Side-chain recognition between a nanobody and a YwqK family antitoxin

A tyrosine, able both to offer a flat aromatic face and to form a hydrogen bond, stood amid the strands that made up this binding site, with acidic and basic side chains nearby. The target was a YwqK family antitoxin from a toxin-antitoxin system of Rhodospirillales, possibly a single domain of that protein, and the binder was a nanobody (VHH). All structures and binding outcomes described here were computed predictions, and none was measured.

Target sequence: MGLFEWIVLGQIMLLLYASNHITKQLGFIFEKLNEQTPIISIEDLVEREGLKYVKFTDIPLTGPAEGKDEDGFFVKRNYKDGKLNGVYEYYDNKGQLDSKRTYRNGELV

Starting nanobody: EVQLVESGGGLVQAGGSLRLSCVASGIDIEYDPLAWYRQPPGNERDWVATIGNRTTNYADSVKGRFTVSRDNAKNTLYLQMNSLEPEDTATYYCWDRFREIWGQGTLVTVSS

In silico complex, binder last:
């Protein structure tokens, strides 16, 4: 194996290492950003004209909300522009995930 | 075309029993959490029971007297009501959590 092949292999290994390191840093950054995102309580939501708002605001909710529903069981919902969009999780009385469905623009997928 | 239809309501003496049915059409109820609610005359709607995939739970006022079950082959939710009391008089509704749909209701009247 000549000098050229060694240089090329070295560059390939460096690129693989950098790619792996960057991927790990992106994963860490995304995790930290998620940890700082505020969680809206279901209790603080109101409905106006078919859209969900945080009470005392005028902008339809975009983002996650969670808390106890009318029956006292825990739910996690995702909204975009005041409509269910993304995963809706329902939890049992022991705090374990019972079921989930996915919504797009207010409708089940 | 998606709907829930309750039946089985009627007049019954205190201490008696009734079984309510909720037949779903246009949807498969097997994996959705389903609930019974009731609305007494002149009052707000109250939660009665929920059947999920893992657990079944009851309001304290009906625990031990009411049993919820489902028959997936018939796409039907049931509420067995025993030892009925006048305070159980209400219109009973079934509800699908994820579809957010209600049935039309079935009236149960329990006389002294």
């Amino acid at each position: 194996m000549g000098l050229f092949e060694w240089i090329v292999l070295g560059q390939i290994m460096l690129l693989l290492y950098a790619s792996n390191h960057i991927t790990k840093q992106l994963g860490f950054i995304f995790e930290k950003l998620n940890e700082q995102t505020p969680i809206i309580s279901i209790e603080d939501l109101v409905e106006r004209e078919g859209l969900k708002y945080v009470k005392f605001t005028d902008i339809p909710l975009t983002g996650p909300a969670e808390g106890k529903d009318e029956d006292g069981f825990f739910v996690k919902r995702n909204y975009k522009d005041g409509k269910l969009n993304g995963v809706y999780e329902y939890y049992d009385n022991k705090g374990q995930l019972d079921s989930k469905r996915t919504y797009r623009n207010g409708e089940l997928v | 075309e998606v709907q829930l239809v309750e039946s089985g309501g009627g007049l019954v003496q205190a201490g008696g029993s009734l079984r309510l049915s909720c037949v779903a059409s246009g949807i498969d109820i097997e994996y959705d959490p389903l609930a019974w609610y009731r609305q007494p005359p002149g009052n707000e709607r109250d939660w009665v029971a929920t059947i999920g995939n893992r657990t079944t739970n009851y309001a304290d006022s009906v625990k031990g007297r009411f049993t919820v079950s489902r028959d997936n082959a018939k796409n039907t939710l049931y509420l067995q009501m025993n030892s009925l009391e006048p305070e159980d008089t209400a219109t009973y509704y079934c509800w699908d959590r994820f579809r957010e749909i209600w049935g039309q209701g079935t009236l149960v009247t329990v006389s002294s």

Residues are numbered sequentially along each chain, without an antibody numbering scheme. In the starting model, the binder's CDR3 lay against that tyrosine, Tyr90, and its neighbours. CDR2 met the target from Asp92 to Asp98, CDR1 reached target Arg101, and the framework touched target Glu70, Asp71 and Phe73. Each step made one substitution in the running best and was judged against it.

1. When introduced into the binder, Gly52Arg was predicted to impair binding severely. This CDR2 glycine had only grazed target Asp98, and with arginine the model found no reliable arrangement of the complex. An opposite charge beside an aspartate can look attractive, but the result suggested that there was no room for a long side chain.

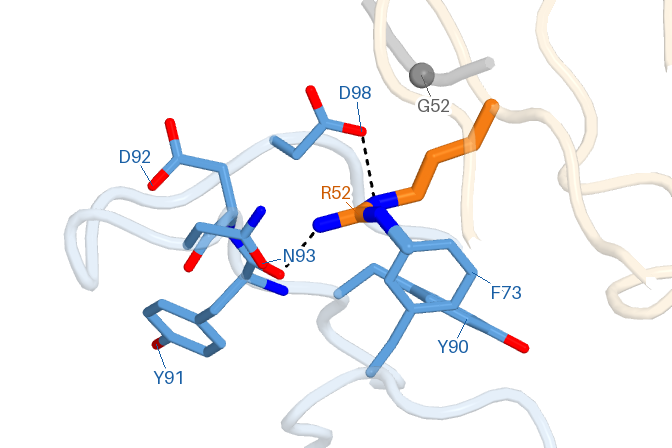
Binder Gly52Arg near target Tyr90, Asp92 and Asp98, with the old side chain in gray, the new one in orange and target residues in blue. These views use one predicted model apiece and draw its polar contacts as dashes; only those that persist from model to model count as bonds in the text.

2. With Thr55Val, the predicted association seemed to hold. The CDR2 threonine had brushed target Asp92, Asn93 and Asp98, whereas valine, similar in shape but without a hydroxyl, rested against Asp92. Binder Thr50 and Asn57 gained hydrogen bonds to target Asp71, while Asn57 lost its bond to target Asn93. The hydroxyl appeared dispensable, but its removal offered no advantage and was not kept.

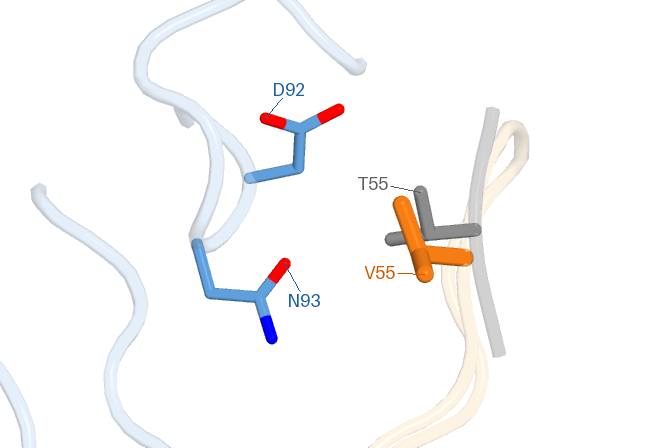
Binder Thr55Val beside target Asp92 and Asn93.

3. In silico, the Gly52Tyr variant's affinity fell far below that of the running best. The glycine's faint contact with target Asp98 again gave way to a complex that could not be modelled with confidence. Since tyrosine is uncharged, bulk was a likelier shared cause than charge.

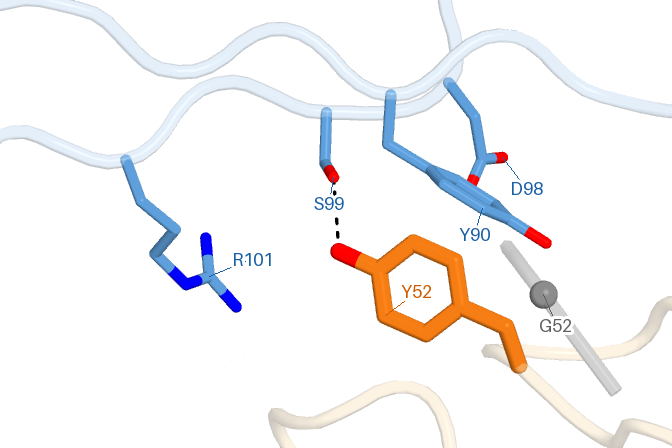
Binder Gly52Tyr near target Tyr90, Asp98, Ser99 and Arg101.

4. There was reason to expect that Phe98Trp made binding stronger. Like the phenylalanine, this CDR3 tryptophan lay against target Tyr88, Tyr90, Ser99, Lys100, Arg101 and Leu108, with a backbone hydrogen bond to Tyr103. Its larger ring probably covered more of this surface of aromatic faces and aliphatic stems. Binder Arg97 also gained a hydrogen bond to target Tyr88, and binder Asn53 gained one to target Asp98. The variant became the running best.

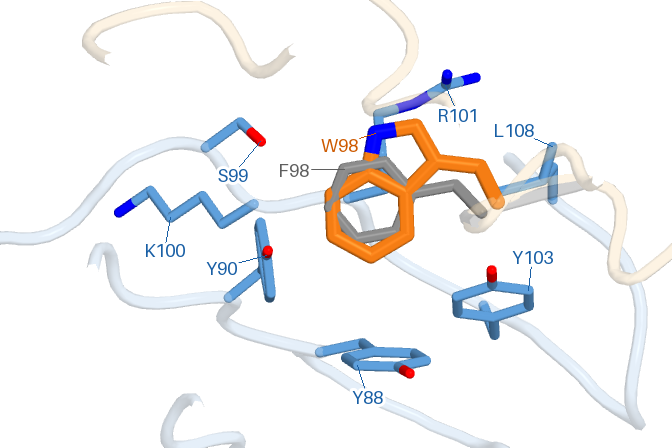
Binder Phe98Trp among target Tyr88, Tyr90, Arg101, Tyr103 and Leu108.

5. Predicted binding after Arg97Glu was much weaker. The CDR3 arginine had formed salt bridges with target Asp69 and Asp71, despite lying close to target Arg77. Glutamate paired with Arg77 and kept the contacts with target Tyr88 and Tyr90, but it gave up the aspartate bridges and brought a negative charge near Asp69. The acidic pair evidently mattered more than the neighbouring arginine.

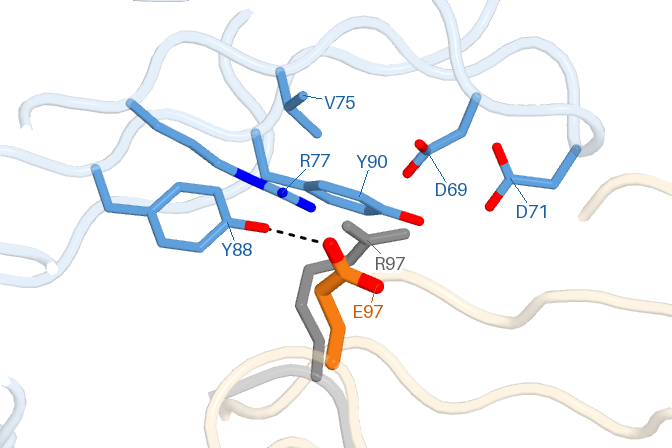
Binder Arg97Glu with target Asp69, Asp71, Arg77, Tyr88 and Tyr90.

6. Following Thr55Ile, the binder was expected to hold the target less tightly. Threonine had leaned on target Asp92, and isoleucine also reached Phe73, Tyr90 and Asp98. However, binder Asn53 exchanged a hydrogen bond to target Asp98 for one to its backbone, and binder Asn57 no longer rested on target Asn93. As valine had been tolerated earlier, the extra carbon may have crowded the loop.

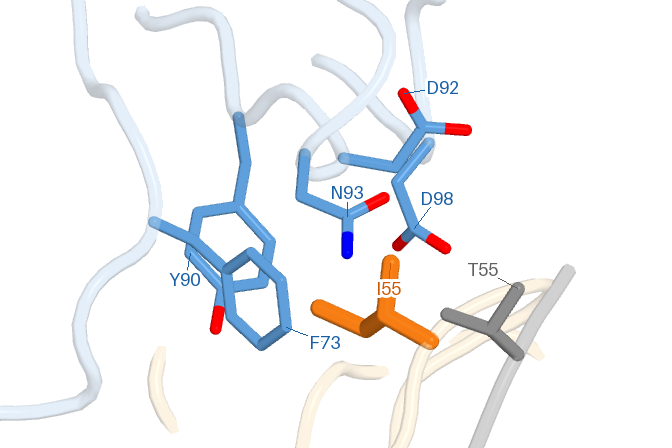
Binder Thr55Ile near target Phe73, Tyr90, Asp92 and Asp98.

7. When introduced into the binder, Arg54Phe had essentially no effect on predicted binding. This CDR2 arginine had made a salt bridge with target Asp92, a hydrogen bond to Gln96 and a backbone hydrogen bond to Asp98. Phenylalanine simply lay against Asp98. Exposed polar pairs compete with water and often contribute little, which may explain why they were not missed. Arginine stayed in the running best.

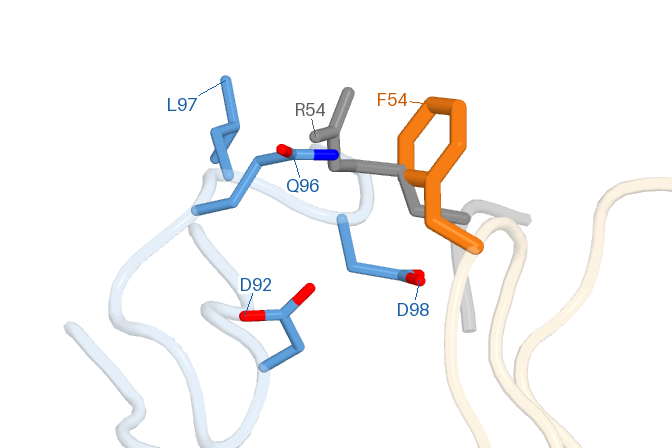
Binder Arg54Phe beside target Asp92, Gln96 and Asp98.

8. With Trp98Leu, the modelled association seemed to deteriorate sharply. Leucine preserved the backbone hydrogen bond to target Tyr103 and still touched Tyr88 and Arg101, but it lost the ring's reach to Tyr90, Ser99, Lys100 and Leu108. Hydrophobicity alone was apparently insufficient where a broad, flat side chain had fitted.

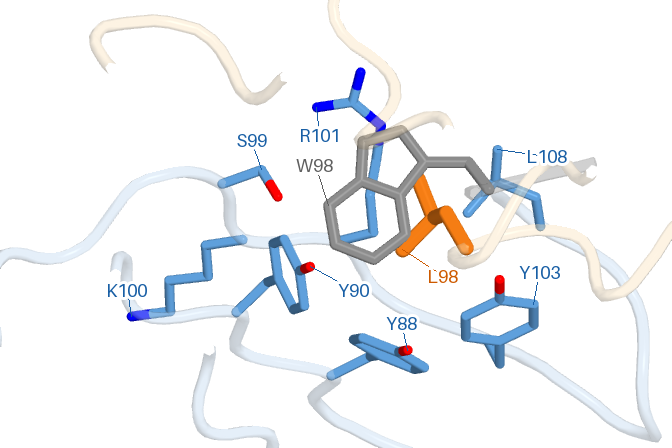
Binder Trp98Leu among target Tyr88, Tyr90, Arg101 and Leu108.

9. In silico, the affinity of Gly52Arg, now made in the Trp98 background, declined steeply relative to the running best. Glycine had still lain at the edge of target Asp98, and arginine once more left the complex without a dependable geometry. The improved CDR3 did not rescue this CDR2 substitution.

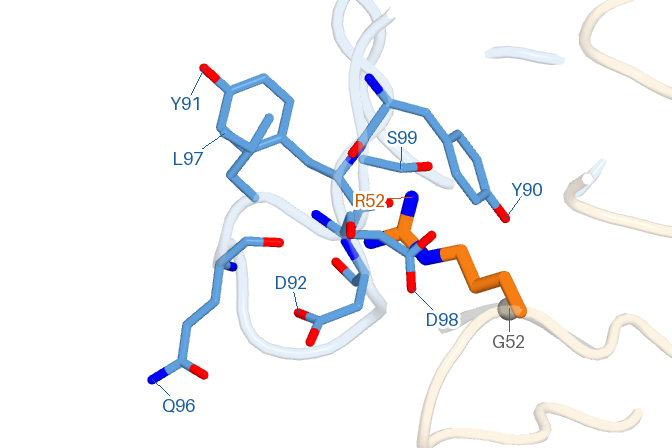
Binder Gly52Arg, laid onto the earlier design's pose, near target Tyr90, Asp92, Asp98 and Ser99.

10. There was reason to expect that Trp98Gln made binding far weaker. Tryptophan had spanned the target surface from Tyr88 to Leu108, whereas glutamine yielded no trustworthy complex whose contacts could be read. A smaller, flexible amide was presumably a poor replacement for the ring, consistent with the predicted order of tryptophan, phenylalanine and leucine.

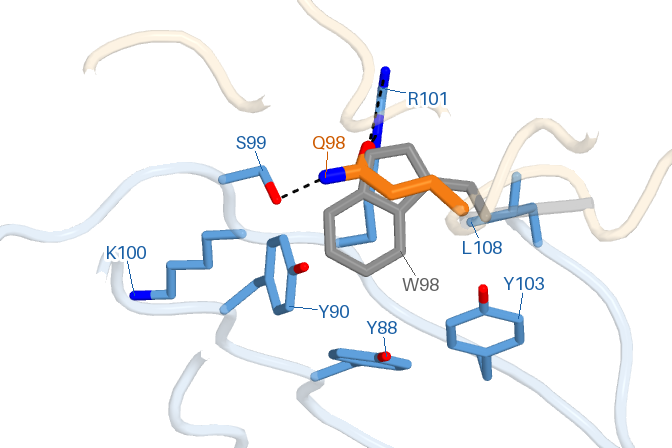
Binder Trp98Gln near target Tyr88, Tyr90, Arg101 and Leu108.

11. Computed binding after Asn57Tyr was weaker. The CDR2 asparagine had rested on target Phe73 and Asn93 and hydrogen-bonded to the latter. Tyrosine lost that bond while extending to target Asp92. Binder Thr55 lost its own contact with Asp92, and binder Asn53 lost a hydrogen bond to target Asp98, suggesting that the large ring disturbed its neighbours.

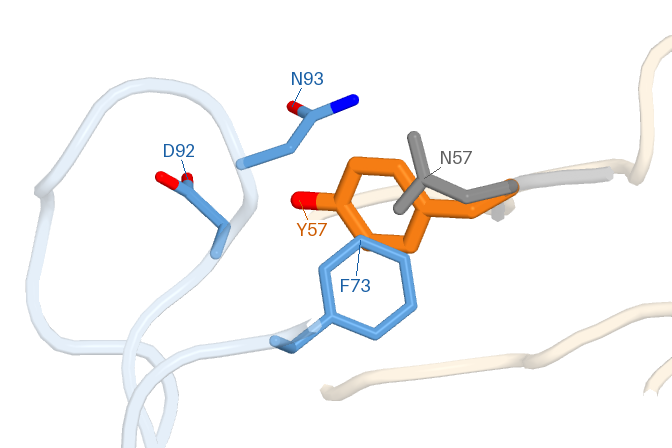
Binder Asn57Tyr against target Phe73, Asp92 and Asn93.

12. Following Arg97Val, the binder was predicted to bind much less tightly. Valine retained the contact with target Tyr90 but could neither pair with Asp69 and Asp71 nor hydrogen-bond to Tyr88. Since valine is neutral, the loss implied that arginine made a real contribution, and that the earlier glutamate had suffered from more than repulsion.

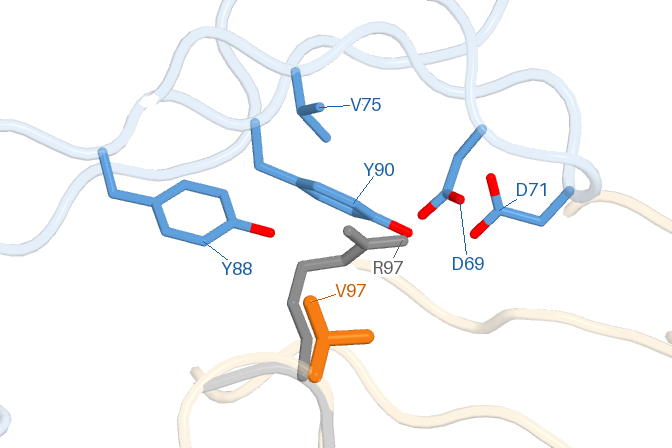
Binder Arg97Val with target Asp69, Asp71, Tyr88 and Tyr90.

13. When introduced into the binder, Thr50Ile impaired predicted binding. The CDR2 threonine had only skimmed target Asp71 and Tyr90, and isoleucine settled against Phe73. The surroundings of Asp71 changed: it gained a hydrogen bond from binder Tyr37, but came near the like charge of binder Asp46 and lost its salt bridge with binder Arg97. That exchange probably outweighed the new hydrophobic contact.

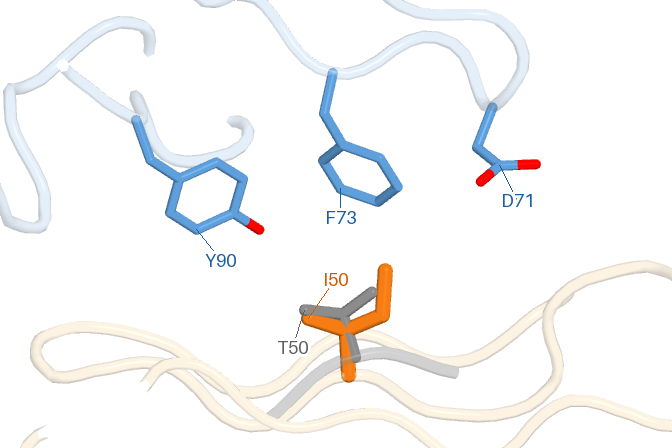
Binder Thr50Ile near target Asp71, Phe73 and Tyr90.

14. With Arg97Thr, the computed association seemed to deteriorate greatly. Like valine, threonine kept only the contact with target Tyr90, and binder Trp98 also drew away from target Leu108. A short polar side chain did not replace the bonds to target Asp69, Asp71 and Tyr88, so the position appeared to need length together with positive charge.

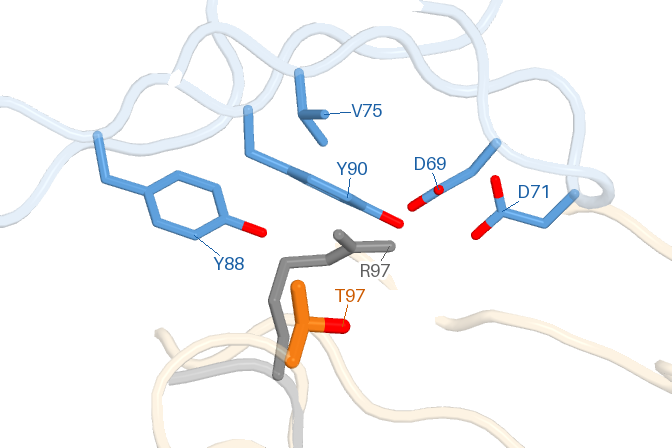
Binder Arg97Thr with target Asp69, Asp71, Tyr88 and Tyr90.

15. In silico, the Gly52Lys variant's affinity dropped far beneath that of the running best. Where glycine had lightly met target Asp98, lysine allowed no credible model of the complex. Even a slender, flexible chain was not accommodated, which pointed to tight space or to a backbone conformation that suited glycine.

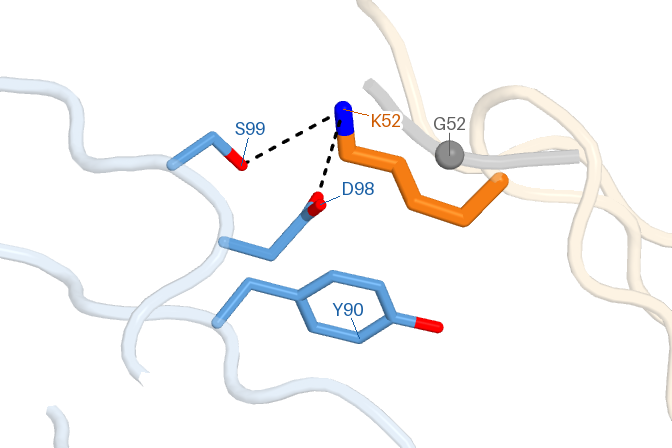
Binder Gly52Lys near target Tyr90, Asp98 and Ser99.

16. There was reason to expect that Asn57Pro made binding stronger. Proline kept the asparagine's contacts with target Phe73 and Asn93 and gave up the hydrogen bond to Asn93, with no other contact changes. The contacts alone did not explain the gain. Its compact ring may have suited the face of Phe73 or stiffened CDR2, without the crowding suspected for tyrosine. This variant became the running best and carried Trp98 forward.

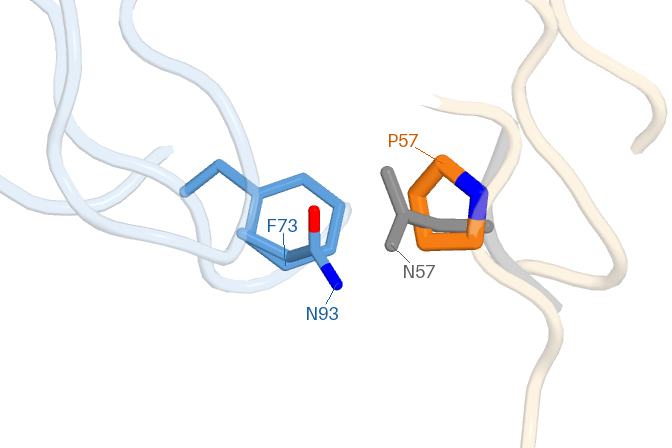
Binder Asn57Pro against target Phe73 and Asn93.

17. Predicted binding after Tyr31Asp was about the same. This CDR1 tyrosine had made no consistent contact with the target, and aspartate only just reached target Arg101. Binder Arg99 no longer lay close to that like charge, but no benefit followed. The position seemed peripheral, and the substitution was not adopted.

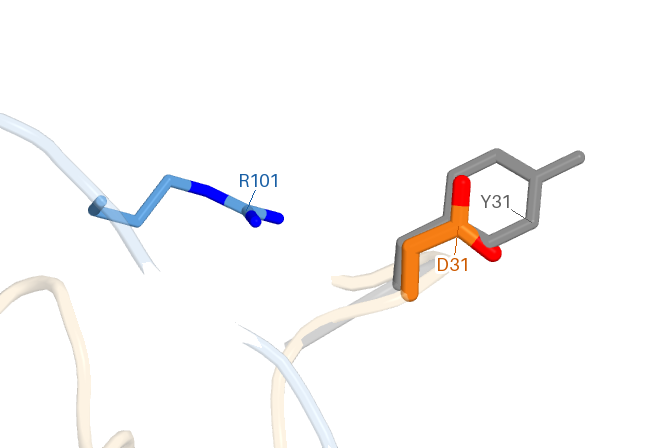
Binder Tyr31Asp near target Arg101.

18. Following Asp32Glu, the binder was expected to bind less tightly. Both acids formed a salt bridge from CDR1 to target Arg101. With glutamate, however, binder Asn53, Arg54 and Thr55 lost contacts with target Ser99, Asp98 and Asp92, respectively. The additional methylene may have preserved the bridge at the price of shifting CDR2.

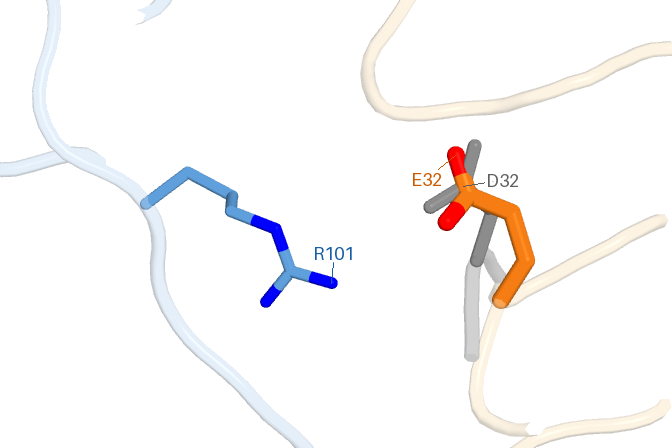
Binder Asp32Glu beside target Arg101.

The best design overall was that of step 16, which combined Phe98Trp with Asn57Pro. It was predicted to bind far better than the starting nanobody, and its interface was modelled with confidence.

Final nanobody: EVQLVESGGGLVQAGGSLRLSCVASGIDIEYDPLAWYRQPPGNERDWVATIGNRTTPYADSVKGRFTVSRDNAKNTLYLQMNSLEPEDTATYYCWDRWREIWGQGTLVTVSS

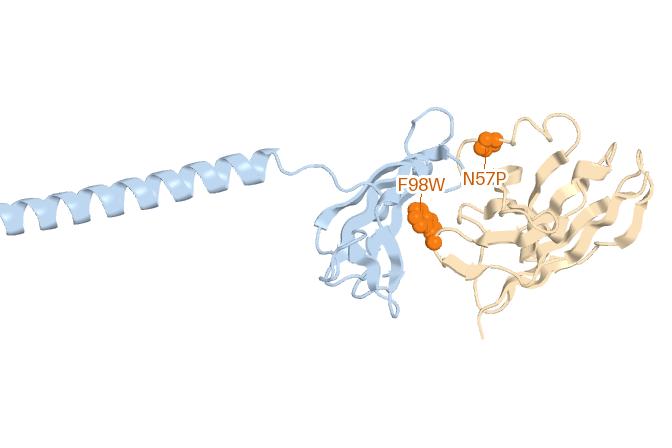
The whole final complex, with the target in pale blue, the binder in pale orange and the side chains of Phe98Trp and Asn57Pro as orange spheres.

For this target, the predictions favored an interface carried by adjacent CDR3 residues. Binder position 98 called for a large aromatic ring, best of all tryptophan, across target Tyr88, Tyr90, Arg101 and Leu108; leucine and glutamine were heavily penalized. Binder position 97 called for arginine reaching target Asp69 and Asp71, and neither an acid nor a short neutral side chain could stand in for it.

Around this core, the predictions favored compact residues: glycine at binder position 52, proline at 57 against target Phe73, threonine at 50, threonine or valine at 55, and aspartate at 32 opposite target Arg101. Binder positions 31 and 54 each tolerated the one change tried. The changes to avoid were a large side chain at position 52 above all, and then added bulk at 32, 50, 55 or 57, where new or preserved contacts came with losses elsewhere and weaker predicted binding.